# A minibinder against Mycolicibacterium sphagni acylphosphatase

A tryptophan, the first of an adjacent pair on one helix, was the most distinctive residue of this site on acylphosphatase from Mycolicibacterium sphagni. All structures and outcomes described here were model predictions, and none was checked by experiment.

Target sequence: MAGPDVRLTAWVHGHVQGVGFRWWMRSRALELGLTGYASNQADGRVLVVAQGSRPDCERLLALLEGGAAPGHVVTVVADWSAAGEPLRGFVEK

Starting binder sequence: SEEEEFVRDMRNLLILAREEGTDAARDAKNYLVNKYGTNSDYAKRALEAYKEAVLLYLPEEEHEELIREFEEALEEKRRERLEELEEELQ

Co-folded model of the target and the binder:
């Protein structure tokens, strides 16, 4: 039996706003079958939240850290948790 | 290949514009212009795909502004590239 879904929460630092980063991230998540979102933060960071299988979330994190993203990612601060409430909960918000 | 990657990017443009609206289109513009804007064939094809996505899926009141923004971004990208080449040749 596959393990439960996990949640990746990644705070992405660098020159990552206004360069197509959120679109790139959503494209990669779409291709990996992950759900989630990317949100520009007032301090210049991008918050990435993704939910799905551990291996697929690890692939997304590797892409974030691996230099393929547009702009310049300087640091990714990642946190892992059990999948919580469905990300579809953002539909209410 | 580069062509396969371009076709994939255009497919994702249409999907994300349809599903996520104008904010996604503006993010796509930033990405596509940075990636393809200095190749005249890809830039022209990206602009036409962007126009299609905008006209098919986004609110009519935003069409002219979104298309103008893409066109202006392409022009700026090409101007920046020309300036870089002139500096390299000195």
């Amino acid at each position: 039996m596959a393990g439960p879904d996990v949640r990746l929460t990644a705070w992405v630092h660098g020159h990552v706003q206004g360069v197509g980063f959120r679109w790139w991230m959503r494209s990669r998540a779409l291709e990996l079958g992950l759900t989630g979102y990317a949100s520009n933060q007032a301090d210049g960071r991008v918050l990435v939240v993704a939910q799905g299988s551990r291996p697929d979330c690890e692939r997304l994190l590797a892409l974030l850290e691996g230099g393929a993203a547009p702009g310049h990612v300087v640091t990714v601060v990642a946190d892992w948790s059990a999948a919580g409430e469905p990300l579809r909960g953002f539909v209410e918000k | 290949s580069e062509e396969e990657e371009f076709v994939r990017d255009m497919r994702n443009l249409l999907i994300l514009a349809r599903e996520e609206g104008t904010d996604a289109a503006r993010d796509a513009k930033n990405y596509l212009v940075n990636k393809y804007g200095t190749n005249s064939d890809y830039a022209k094809r990206a602009l036409e795909a962007y126009k299609e996505a905008v006209l098919l899926y986004l609110p009519e009141e935003e069409h002219e502004e979104l298309i103008r923004e893409f066109e202006e971004a392409l022009e700026e990208k090409r101007r920046e590239r020309l300036e870089e080449l002139e500096e390299e040749l000195q």

The 90-residue starting binder had no reliably modelled position on the target and served as the first lead. Each variant made two replacements in the current lead and was compared with it.

1. Binder arginine 8 was changed to tyrosine and leucine 16 to glutamate, both in the first helix and neither with assignable contacts. The pair was computed to be unfavorable. The variant found no dependable pose either, leaving the cause unclear.

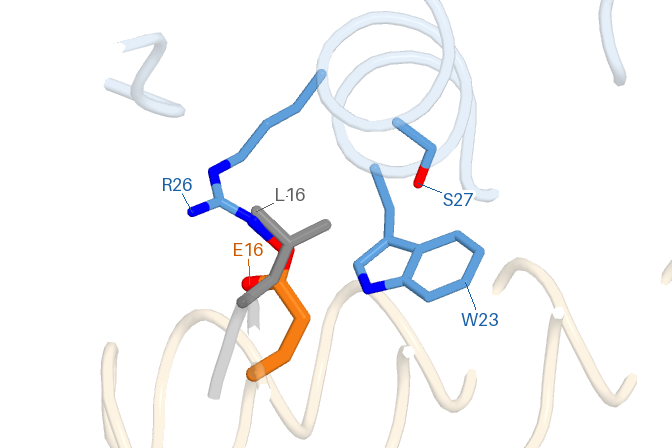
Leucine 16 to glutamate near target Trp23, Arg26 and Ser27, with the old side chain gray, the new one orange and target residues blue. Throughout, dashed lines are the polar contacts of just the one model drawn; some don't hold up in repeat predictions, and the text doesn't count them.

2. Glutamate 20 to aspartate shortened an acidic side chain in a binder loop, while tyrosine 31 to lysine exchanged a second-helix ring for a positive charge. Neither original had known partners. The variant was predicted to be damaging, and its placement stayed uncertain.

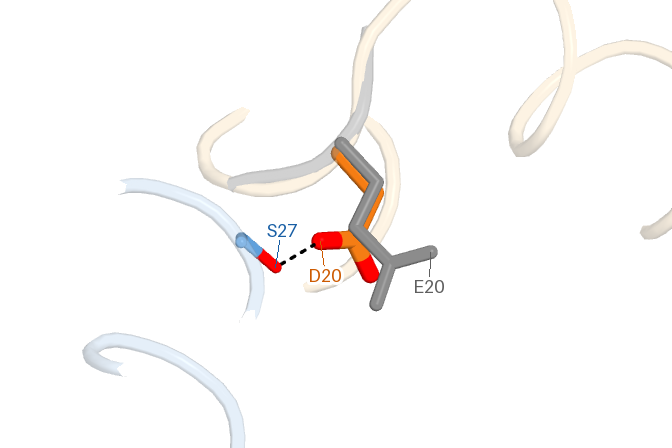
Glutamate 20 to aspartate near target Ser27, with the old binder laid onto the new pose.

3. Asparagine 12 to lysine, in the binder's first helix, came with alanine 24 to leucine in the second, both at positions without established contacts. These larger side chains were together computed to be unfavorable. No trustworthy interface emerged to explain why.

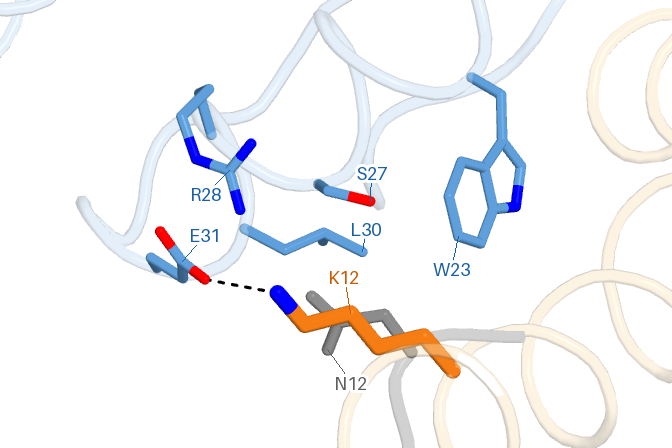
Asparagine 12 to lysine, with target Trp23, Ser27, Arg28, Leu30 and Glu31.

4. The binder's still unplaced second helix received aspartate 27 to glutamine and tyrosine 31 to tryptophan. Removing the charge while enlarging the ring was predicted to be damaging. Docking remained unresolved.

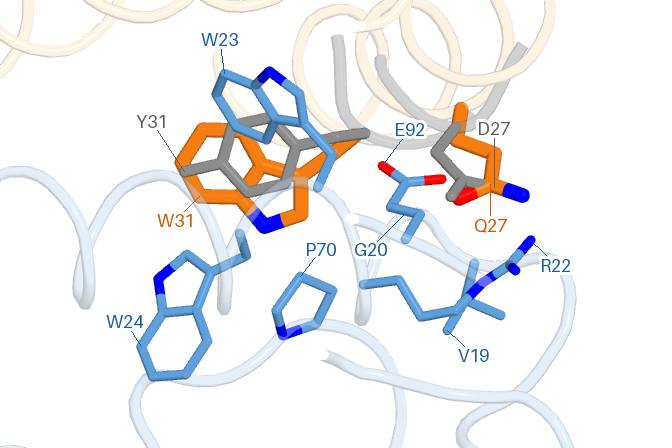
Tyrosine 31 to tryptophan and aspartate 27 to glutamine, with target residues including Arg22, Trp23, Trp24 and Pro70.

5. Arginine 8 to tryptophan and leucine 13 to proline altered two first-helix binder residues with no defined partners. The result was computed to be unfavorable, again without a settled pose. Proline may have disturbed the helix, although its effect was not separated from the tryptophan's.

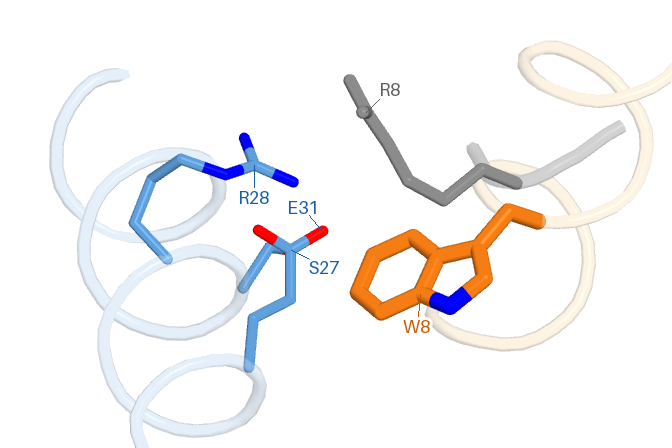
Arginine 8 to tryptophan beside target Ser27, Arg28 and Glu31.

6. Alanine 24 to proline and tyrosine 31 to asparagine both fell in the binder's second helix, whose contacts were unknown. The prediction was that the pair would be damaging. The binder stayed unplaced, so no particular interaction could be blamed.

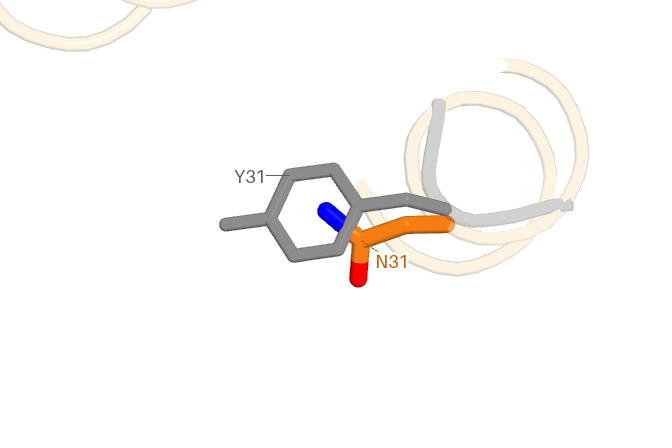
Tyrosine 31 to asparagine, with the old binder laid onto the new pose and no target residue close enough to draw.

7. Glutamate 19 to aspartate, in the binder loop, accompanied alanine 24 to serine. Neither original had a known partner. This variant was computed to be strongly favorable and became the current lead, with a credible pose. Asp19 made no lasting target contact and Ser24 only grazed target Trp23, so their contacts did not explain the gain. One or both may have helped shape the loop and the start of the second helix.

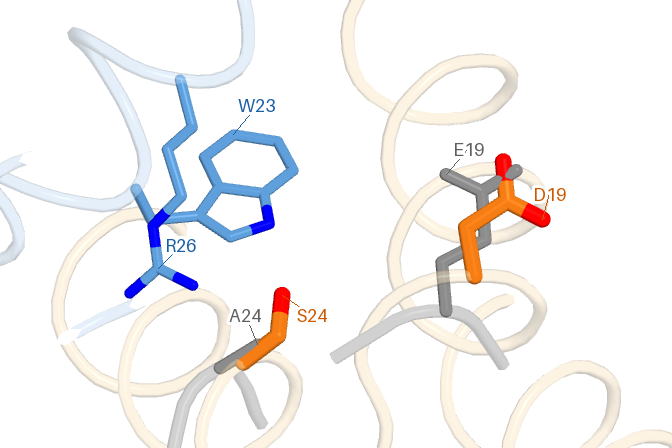
Alanine 24 to serine and glutamate 19 to aspartate, with target Trp23 and Arg26.

8. Arginine 8 to lysine was paired with serine 24 to asparagine. Binder Arg8 had formed a salt bridge with target Glu31 while lying near the like-charged Arg28, and Ser24 had brushed Trp23. The combination was predicted to be damaging. Lys8 kept the same contacts, and Asn24 lightly touched target Trp23 and Arg26, which offered no clear reason for the decline.

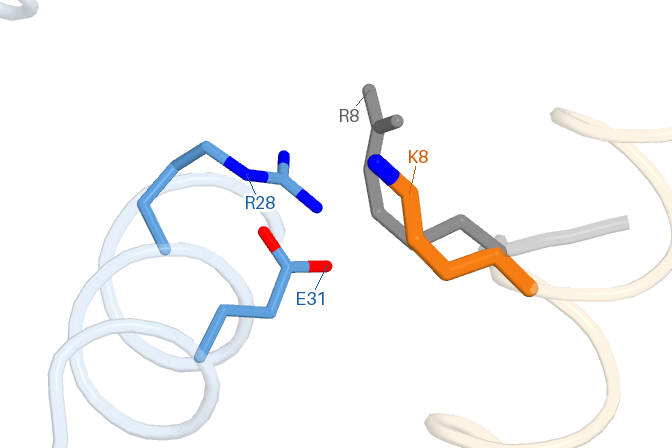
Arginine 8 to lysine, with target Arg28 and Glu31.

9. Next came asparagine 12 to aspartate and aspartate 27 to proline. Binder Asn12 had rested against target Trp23, Ser27 and Leu30 and hydrogen-bonded to Glu31. Binder Asp27 had touched Trp23 and formed a salt bridge with Arg22. The variant was computed to be highly unfavorable, and the pose became unreliable. Asp12 could have repelled target Glu31, while Pro27 removed a charge and probably strained its helix.

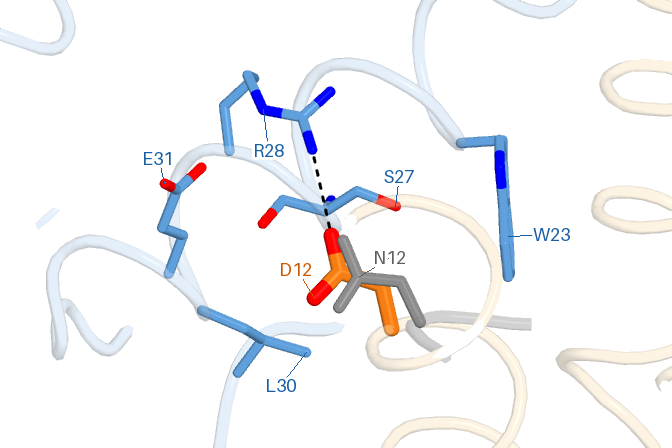
Asparagine 12 to aspartate among target Trp23, Ser27, Arg28, Leu30 and Glu31.

10. Aspartate 9 to threonine and aspartate 23 to proline removed two binder acids. The first had paired with target Arg28, and the second had sat near the like-charged target Glu92. Together they were predicted to be damaging. Thr9 leaned on target Trp23, Pro23 made no steady contact, and binder Asn12 and Leu16 gained a hydrogen bond and packing, respectively, with target Ser27. Losing the salt bridge may have outweighed these gains.

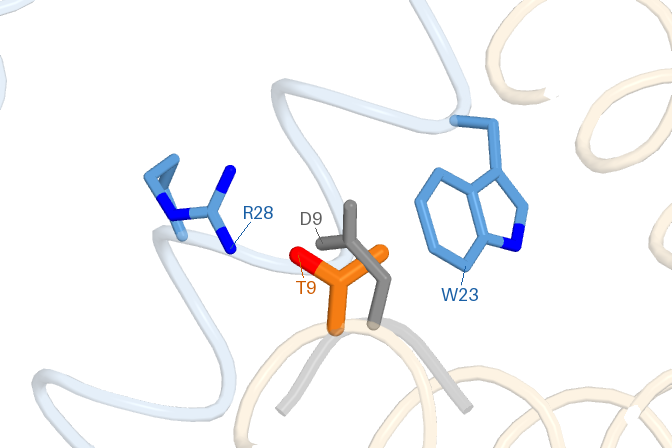
Aspartate 9 to threonine, with target Trp23 and Arg28.

11. Glutamate 20 to tryptophan was combined with tyrosine 31 to isoleucine. Binder Glu20 had made a salt bridge with target Arg26 and a hydrogen bond to the backbone of Phe90, while Tyr31 had lain against target Trp23, Trp24 and Pro70. A severely damaging effect was predicted, and the binder lost its defined placement. Giving up both a charge pair and a broad ring surface was a plausible cause.

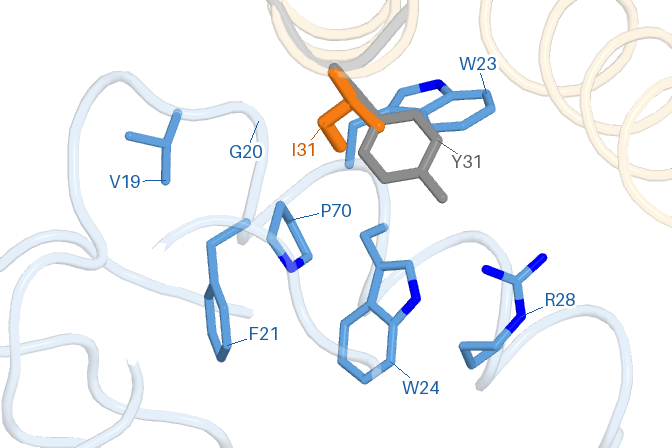
Tyrosine 31 to isoleucine near target Trp23, Trp24 and Pro70, with the variant laid onto the earlier design's pose.

12. Isoleucine 15 to glutamate and serine 24 to aspartate added two acids to the binder. Ile15 had contacted target Leu30, and Ser24 had just reached Trp23. The outcome was computed to be strongly unfavorable, with no dependable pose. Glutamate probably suited the nonpolar Leu30 poorly, and Asp24 may have been repelled by target Glu92.

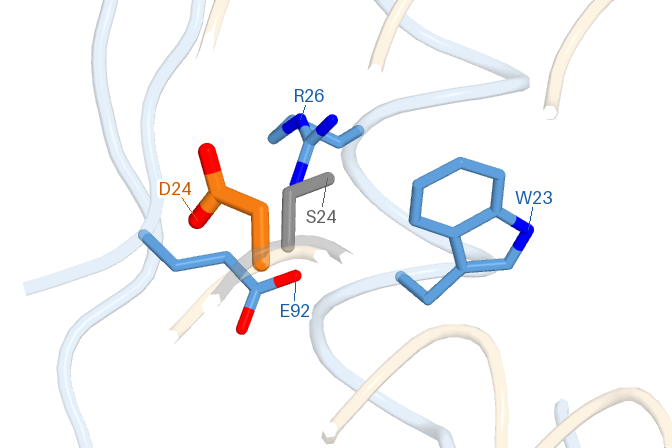
Serine 24 to aspartate, with target Trp23, Arg26 and Glu92.

13. Asparagine 12 to lysine was retried, now with aspartate 27 to isoleucine. These binder residues had supplied the hydrogen bond to target Glu31 and the salt bridge to Arg22, and both had touched Trp23. The pair was predicted to be very damaging, leaving the docking uncertain. Lysine may have fitted poorly in the space asparagine occupied, and isoleucine could not pair with an arginine's charge.

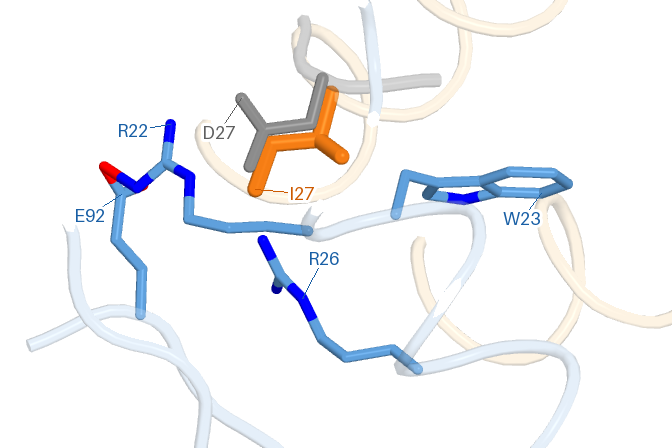
Aspartate 27 to isoleucine near target Arg22, Trp23, Arg26 and Glu92, with the variant laid onto the earlier design's pose.

14. Arginine 8 to leucine came with serine 24 to asparagine, changing the binder residues that had paired with target Glu31 and grazed Trp23. This was computed to be highly unfavorable, and no reliable pose survived. Variant 8 differed only in having lysine at position 8 and had kept its pose, which suggested that a positive charge opposite Glu31 helped anchor the binder.

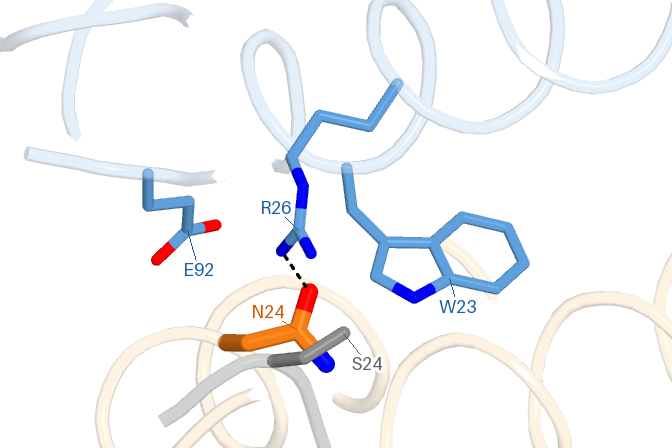
Serine 24 to asparagine, with target Trp23, Arg26 and Glu92.

15. The replacements were leucine 16 to arginine and aspartate 27 to tryptophan. Binder Leu16 had nestled against target Trp23, Arg26 and Leu30, and Asp27 had contacted Arg22 and Trp23. The variant was predicted to be severely damaging and could not be placed with confidence. The new arginine would have faced target Arg26 in a largely nonpolar patch, while the tryptophan traded a salt bridge for bulk.

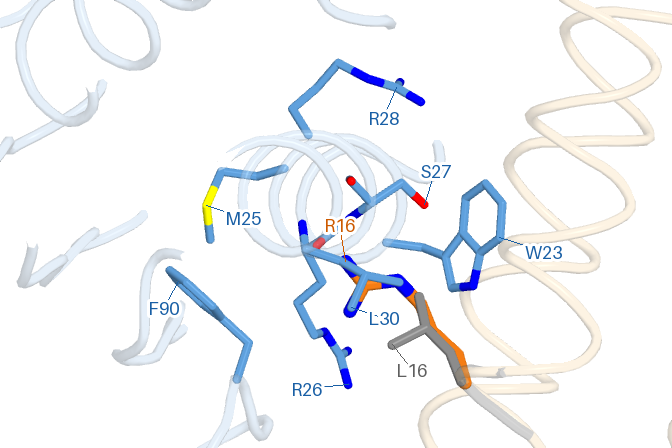
Leucine 16 to arginine near target Trp23, Arg26 and Leu30, with the variant laid onto the earlier design's pose.

16. Leucine 13 to isoleucine and leucine 16 to tyrosine both lay in the binder's first helix. Leu13 had skimmed target Trp23, and Leu16 had sat against Trp23, Arg26 and Leu30. The calculated effect was strongly unfavorable, with the pose no longer defined. Tyrosine may have been too large there, or isoleucine's branching may have suited the helix less well.

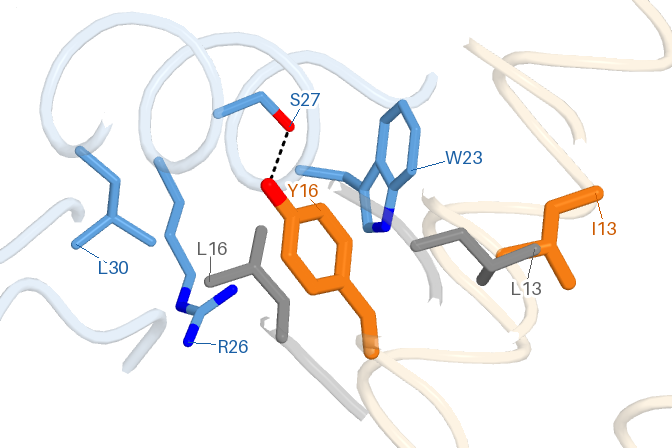
Leucine 16 to tyrosine and leucine 13 to isoleucine, with target Trp23, Arg26, Ser27 and Leu30.

17. Arginine 18 to proline, in the binder loop, was joined by leucine 89 to glutamate in the fourth helix. Neither original had steadily touched the target. The variant was predicted to be highly advantageous and became the current lead. The new residues also stayed off the target, but contacts shifted elsewhere. Binder Leu13 settled onto target Trp23 and Glu20 hydrogen-bonded to it, while Asn12 moved off it and Leu16 gained a backbone hydrogen bond with target Arg26. Proline may have stiffened the loop, but neither replacement was tried alone.

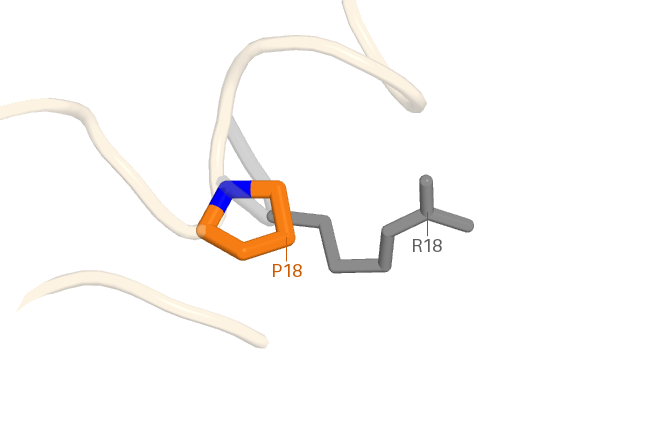
Arginine 18 to proline, with no target residue close enough to draw.

Variant 17 was the best design overall, carrying Pro18, Asp19, Ser24 and Glu89. It had a confidently modelled interface and was computed to be far more favorable than the start.

Final binder sequence: SEEEEFVRDMRNLLILAPDEGTDSARDAKNYLVNKYGTNSDYAKRALEAYKEAVLLYLPEEEHEELIREFEEALEEKRRERLEELEEEEQ

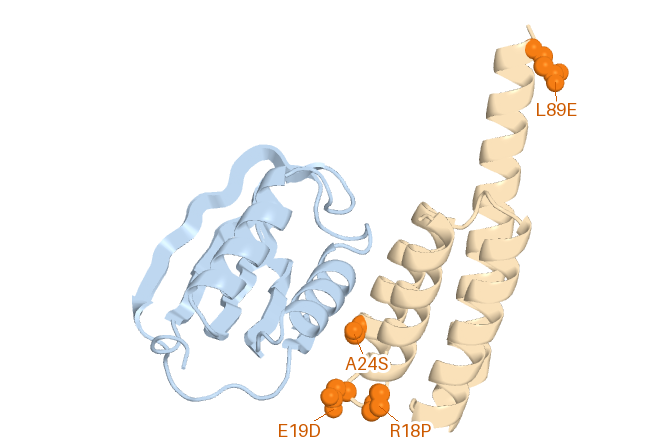
The final complex, with the target pale blue, the binder pale orange and side chains that differ from the start as orange spheres.

The predictions favored a binder that wrapped target Trp23 with Leu13, Leu16, Ala28 and Tyr31. Aliphatic side chains at binder positions 15 and 16 covered target Leu30, and the ring at position 31 extended to target Gly20, Trp24 and Pro70.

Around this core, the models favored complementary charges. Binder Arg8 paired with target Glu31, and binder Asp9, Glu20 and Asp23 paired with target Arg28, Arg26 and Arg22, respectively. Compact polar side chains filled the gaps: binder Asn12 hydrogen-bonded to target Glu31, Ser24 to Arg26 and Glu92, and Asp27 to the backbone of Gly20, Arg22 and Trp23.

The predictions argued against losing the positive charge at binder position 8. Less certainly, since replacements came in pairs, they disfavored charges at 12, 15 or 16, a large ring at 16, loss of the acids at 9, 20 or 27, another acid near target Glu92, and replacement of Tyr31. Both gains came from variants that altered the binder's loop while keeping these side chains in place.